Mutations in a minibinder against a DUF4440 domain-containing protein

The target is a DUF4440 domain-containing protein from Micromonosporaceae.

Target sequence: MPSSAPAAPATSSAPTPPTPSSGAQAATALDAYRGMWRAYVGASRIPDPQHADLARYTQGDALKVFVDGLTSMQRDGLVGQGDVTLHPKVTTVRPNASPPTVDIKDCVDTSKTRLVKKDGSPYKDTPGGRQSAKASVSRLDDGTWKVTSFALQSAGTC

Starting binder sequence: SFFSLFSFFFYFLRSIINRLGLSINFEDFETLGDLYDYLAERVDSEEDAEALRRQAKQFRRLFDD

Predicted starting complex, target first:
Amino acid sequence: MPSSAPAAPATSSAPTPPTPSSGAQAATALDAYRGMWRAYVGASRIPDPQHADLARYTQGDALKVFVDGLTSMQRDGLVGQGDVTLHPKVTTVRPNASPPTVDIKDCVDTSKTRLVKKDGSPYKDTPGGRQSAKASVSRLDDGTWKVTSFALQSAGTC
Amino acid sequence: SFFSLFSFFFYFLRSIINRLGLSINFEDFETLGDLYDYLAERVDSEEDAEALRRQAKQFRRLFDD
Repeated sequence: MPSSAPAAPATSSAPTPPTPSSGAQAATALDAYRGMWRAYVGASRIPDPQHADLARYTQGDALKVFVDGLTSMQRDGLVGQGDVTLHPKVTTVRPNASPPTVDIKDCVDTSKTRLVKKDGSPYKDTPGGRQSAKASVSRLDDGTWKVTSFALQSAGTC
Repeated sequence: SFFSLFSFFFYFLRSIINRLGLSINFEDFETLGDLYDYLAERVDSEEDAEALRRQAKQFRRLFDD
């Protein structure tokens, strides 16, 4: 019968939220980083420089870099195909930075991606590979975490 | 090593090099940031030049520091 008895006291003990631990911040940052890649790969299939999930997971210069690339693909009549494989690791958690920031390194495998012409005409593409990547993920004023800096090395760098 | 496939982040770079008809040897550049700056000086469009400089800035922020 009292299967729901413990509900009342838990609701009244909502203190000031604690500062998330470094492990929680790292996990949240990795989620934003992976979300960024899903958004970019998805947007590249159209391509859609205005894909809503780009701004969900990126901000500032990182967002502009992705929009620039997608806009160029759109102008050239290109789309992306395939998927990337990610191997990210948190390198640093900086909870006292302004804003709080998590740094990530990754070895992104792009070897199964292709660039093709949207209209199906021939396009000479070069195979992808393993590309070293770095990112910074920062907590915004509204408490959300977004990638604010991102860069990628050429293939063969990891 | 010669030119590798650019990922969809390097797609812009590939598009620019193809548009310019350039033969690029990555070994002539110390970093991709330098390549971005080189291309920014050669494109006709200020929009493309600004985009290339943004790429250079992001690359150096993360890989030069």

All structures and binding effects described here are computed, and only experiments could confirm them.

The first variant changes the binder's F to Y at position 9, F to V at position 12 and L to K at position 32, and ranks worse than the starting design. Y9 gains packing on target V65 and L152, and K32 hydrogen-bonds to target S154, but the smaller V12 barely reaches target G69 and S72. The binder also shifts, obscuring each mutation's share.

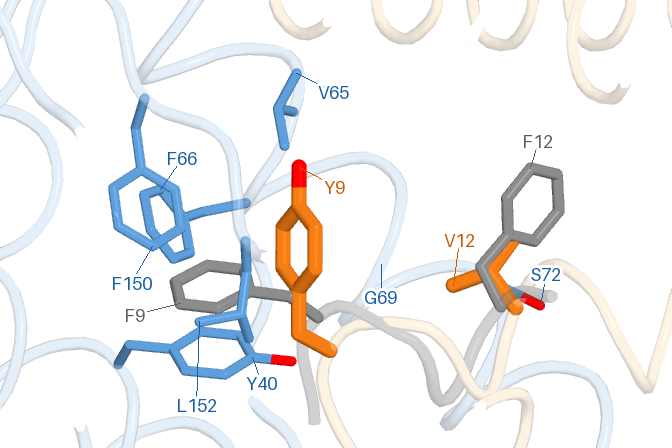
F to Y at position 9 and F to V at position 12 near target V65, G69, S72 and L152, with old side chains gray, new ones orange and target residues blue. Each close-up shows one of several predicted models, with close polar atoms joined by dashes; a bond that most other predictions lack is treated as absent in the text.

Changing S to M at position 15, L to T at position 32 and R to S at position 61 is expected to hurt. M15 trades a hydrogen bond to target D76 for packing around target M73 and L78. T32 barely meets the target, and S61 loses the hydrogen bond to target S149. These losses may outweigh the added packing.

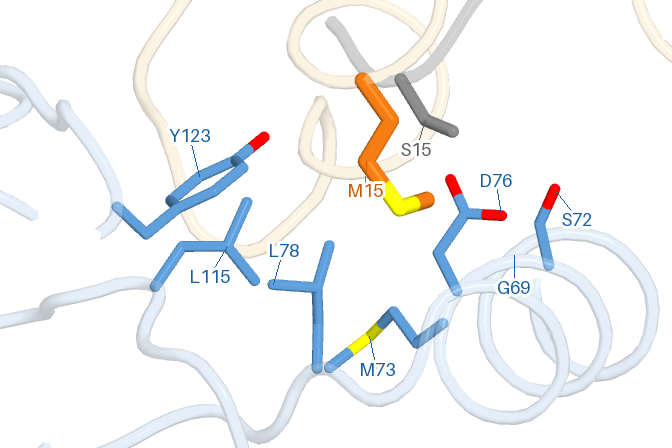
S to M at position 15, beside target S72, M73, D76 and L78.

A variant with F to R at position 10, K to M at position 57 and Q to S at position 58 ranks far worse. R10 gives up packing on target L152, uncharged M57 cannot form the salt bridge to target D61, and short S58 loses hydrogen bonds to target D61 and F150. The pose shifts as well.

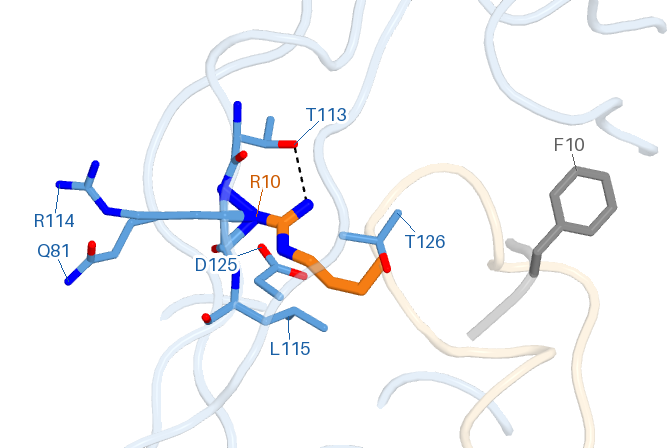
F to R at position 10 near target R114, L115 and D125, with the old binder overlaid on the new pose.

Together, L to Q at position 5, S to Y at position 7 and L to W at position 62 are predicted to destabilize the complex greatly. Q5 and Y7, in the binder's N-terminal loop, only graze the target. W62 still packs on target K134 and A151 but no longer on F150. Its bulk may fit these strands poorly, although the contacts do not explain so large a drop.

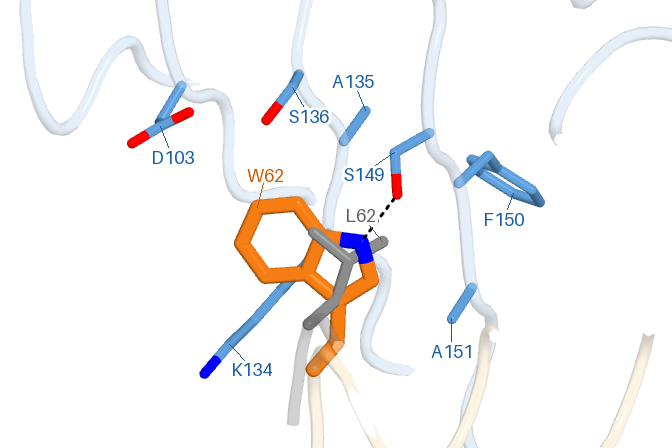
L to W at position 62, against target K134, A135, S136 and A151.

Combining S to I at position 4, S to Q at position 7 and F to K at position 63 ranks far worse. No reliable pose emerges. The serines had little contact to lose, whereas F63 lay across target S132 to K134 and A151 to Q153, making its replacement the likeliest cause.

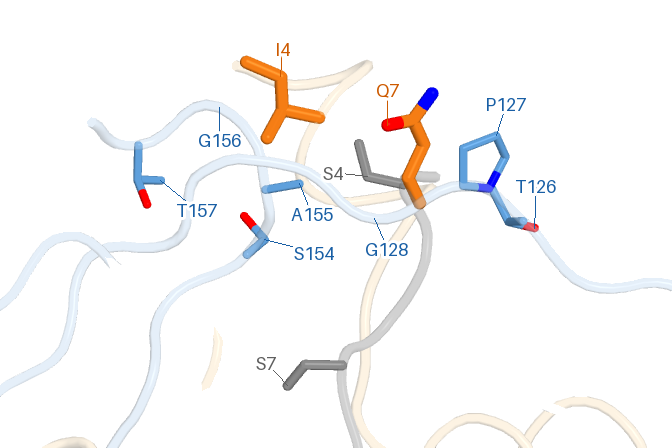
S to I at position 4 and S to Q at position 7 near target T126 and A155, with the variant overlaid on the earlier pose.

On its own, F to L at position 63 is expected to hurt severely. Again the binder cannot be placed with confidence. Leucine is hydrophobic too, so the target's strands seem to need the broad, flat ring of phenylalanine.

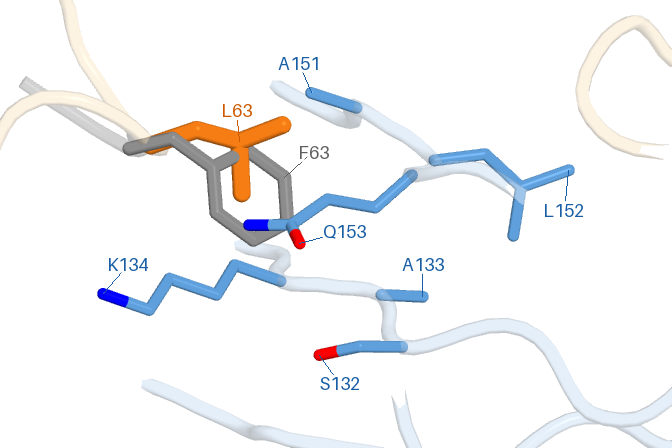
F to L at position 63, near target S132 to K134 and A151 to Q153.

The single mutation K to R at position 57 is predicted to stabilize the complex greatly, and this variant becomes the best design so far. Both residues in the binder's third helix form a salt bridge with target D61, though arginine's longer reach and planar charged group may suit the carboxylate better. Elsewhere, binder F6 gains packing on target T126 and binder F8 on target S44 and T113, so some benefit may be indirect.

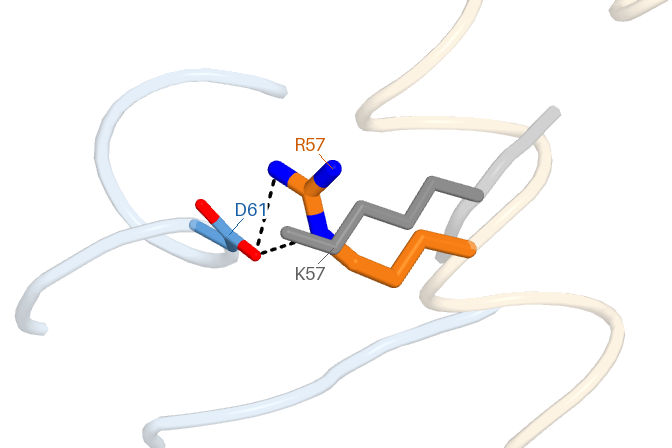
K to R at position 57, beside target D61.

With F to M at position 9, Y to F at position 11 and F to L at position 63, the design ranks far worse. It has no dependable pose. F9 had come to pack around target V65, F66 and F150, and Y11 to hydrogen-bond to target D76, which phenylalanine's ring cannot do. Since L63 alone already disrupted the model, little can be concluded about the other mutations.

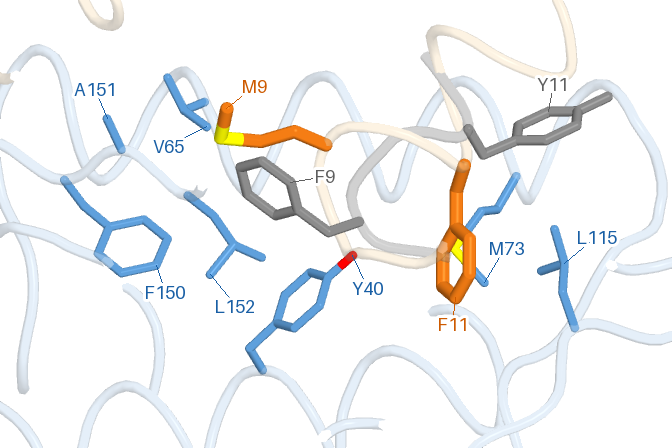
F to M at position 9 and Y to F at position 11, among target Y40, V65, M73 and L115.

Changing S to N at position 4, F to M at position 8 and Q to L at position 58 is expected to help, and all three are carried forward. N4 forms a backbone hydrogen bond with target A155, while M8 preserves the packing on target Y40, S44, T113 and L115. L58 gives up glutamine's hydrogen bonds but packs on target D61 and S149, suggesting that filling this space can substitute for polar contact.

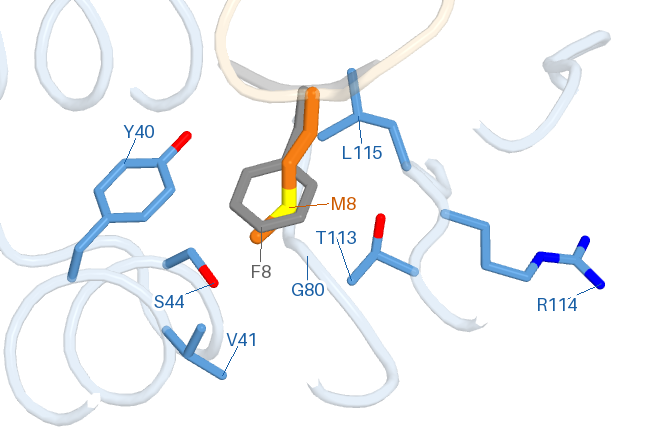
F to M at position 8, among target Y40, S44, T113 and L115.

A variant with F to G at position 6, S to G at position 7 and M to N at position 8 ranks better and becomes the best design so far. G6 gives up packing on target T126, and G7 exchanges a hydrogen bond to target Q131 for a backbone one with T126. N8 packs less but hydrogen-bonds to the backbone of target R114 and, through its own backbone, to target Y40. Glycine's flexibility may let the loop settle into these bonds.

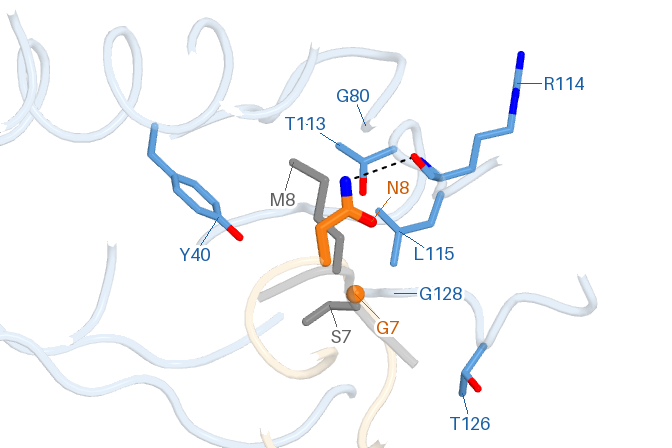
S to G at position 7 and M to N at position 8, near target Y40, R114 and T126.

Mutating F to T at position 3 leaves the ranking about the same and is not kept. Packing on target S154 disappears, as do binder N4's contacts with target A155, so these peripheral interactions appear dispensable.

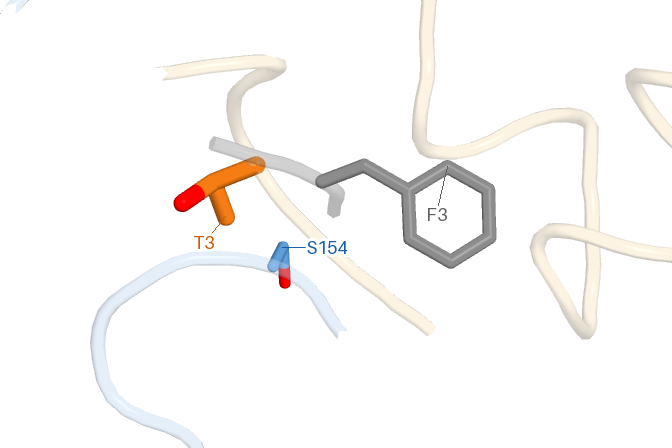
F to T at position 3, near target S154.

The combination of F to H at position 3, R to A at position 57 and F to W at position 63 is predicted to destabilize the complex strongly. H3 loses contact, as T3 did harmlessly. More probable causes are A57, which removes its salt bridge to target D61, and W63, which misses target A151 despite its larger ring.

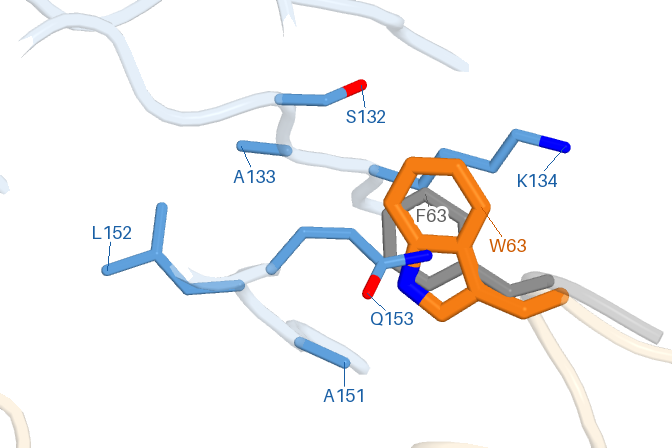
F to W at position 63, near target K134, A151 and Q153.

Introducing F to M at position 10, F to E at position 12 and R to F at position 14 ranks far worse than the best design so far. M10 loses the packing along target L152 to S154, and F14 forfeits the salt bridge to target D125. E12 makes no lasting contact, and its charge may be unwelcome near target D68.

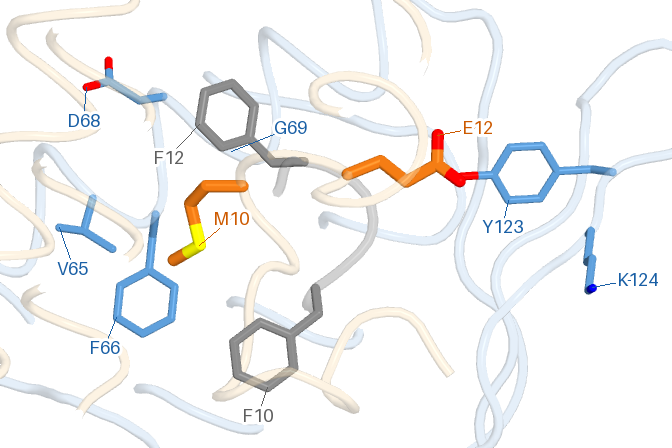
F to M at position 10 and F to E at position 12 near target F66, D68 and G69, with the old binder overlaid on the new pose.

Changing L to I at position 5, F to W at position 12 and R to N at position 54 is expected to hurt considerably. I5 stays marginal, and W12 gains packing on target G69 and S72. Short, neutral N54, however, loses arginine's salt bridges to target D61 and D68 and its packing on V65, plausibly the main cost.

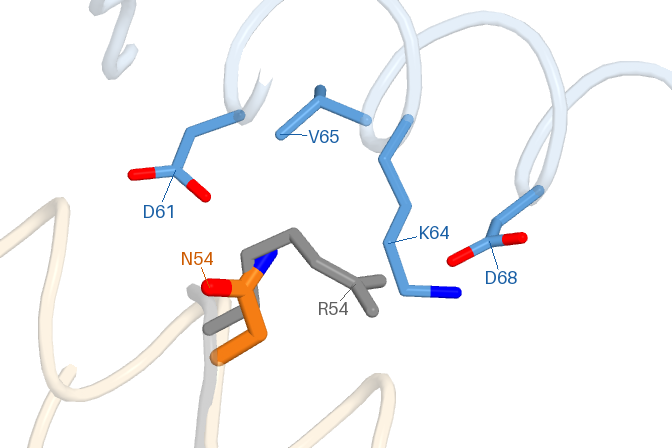
R to N at position 54, facing target D61, K64, V65 and D68.

A variant with G to Y at position 6, L to V at position 32 and F to W at position 63 ranks far worse. Y6 finds no stable partner, V32 loosens the contact with target Q153, and W63 again misses target A151. The binder shifts, and its G7 loses the backbone bond to target T126.

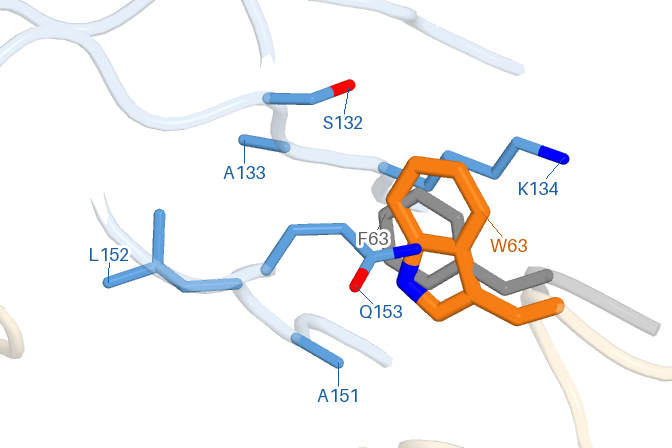
F to W at position 63, beside target S132, K134 and A151.

Together, R to N at position 19, R to I at position 57 and F to W at position 63 are predicted to destabilize the complex substantially. N19 removes a positive charge near target R75 and hydrogen-bonds to target D76, both seemingly favorable. But I57 loses the salt bridge to target D61, W63 lacks the contact with target A151, and the pose moves.

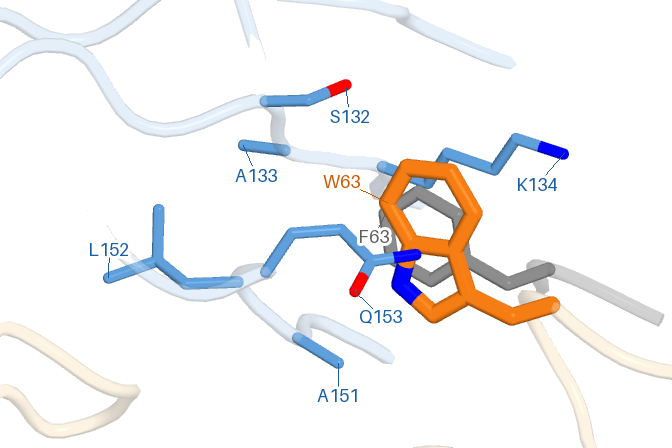
F to W at position 63, with target S132 to K134 and A151 to Q153.

The mutation R to H at position 14 is expected to make little difference and is not adopted. H14 loses the salt bridge to target D125 and only brushes T126, while binder G6 and Y11 gain contacts. That bridge therefore seems an unlikely explanation for the earlier drop involving F14.

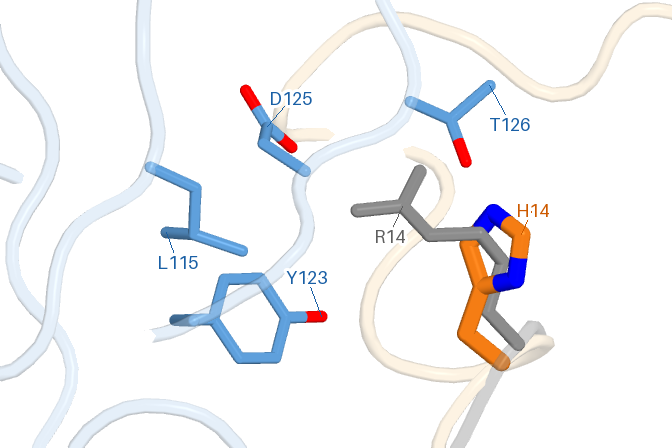
R to H at position 14, near target D125 and T126.

Changing N to S at position 4, G to F at position 6 and N to F at position 8 ranks worse. F6 packs on the target loop from T126 to G128, and F8 around target Y40, M73 and L115. Yet hydrogen bonds from binder positions 4, 7 and 8 to the backbones of target A155, T126 and R114 vanish, and the added bulk apparently fails to compensate.

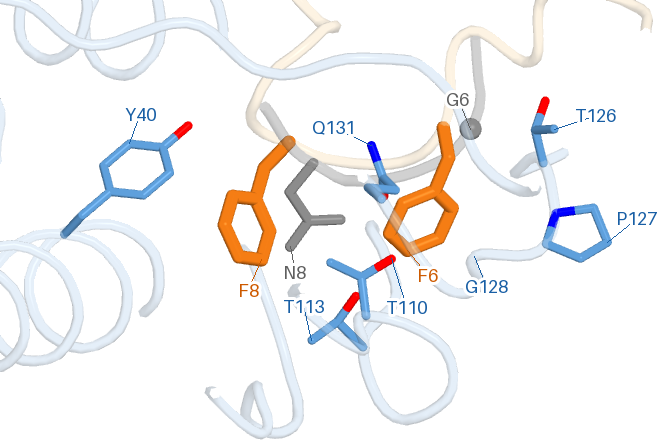
G to F at position 6 and N to F at position 8, among target Y40, T113 and T126.

The best design overall ranks far better than the start and carries the new residues N4, G6, G7, N8, R57 and L58.

Final binder sequence: SFFNLGGNFFYFLRSIINRLGLSINFEDFETLGDLYDYLAERVDSEEDAEALRRQARLFRRLFDD

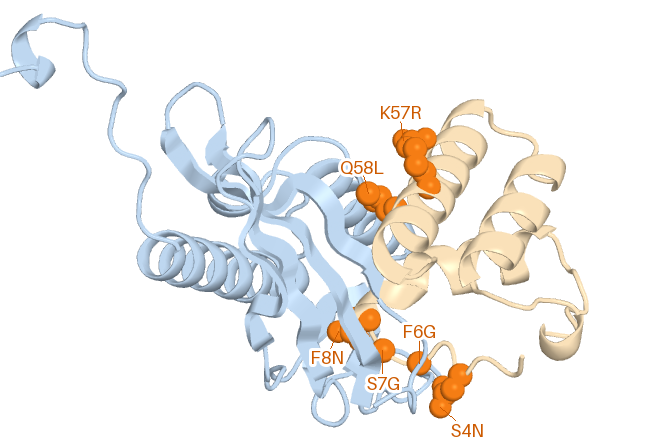
The final complex, with the target pale blue, the binder pale orange and mutated side chains as orange spheres.

The predictions most clearly favor F at binder position 63, lying across the target's strands, and R at position 57, paired with target D61. Evidence from combined mutations also supports R54 against target D61 and D68, leucines at 58 and 62 near target S149, and F10 on target L152. Binder F9 and Y11 pack broadly against the target's helices, although neither is tested alone. At positions 6 to 8, glycines followed by asparagine are favored, apparently because they allow hydrogen bonds to the target backbone. Positions 3 and 14 tolerate T and H, respectively. The models argue against smaller or larger residues at 63, loss of positive charge at 54 or 57, and bulky aromatics at 6 to 8.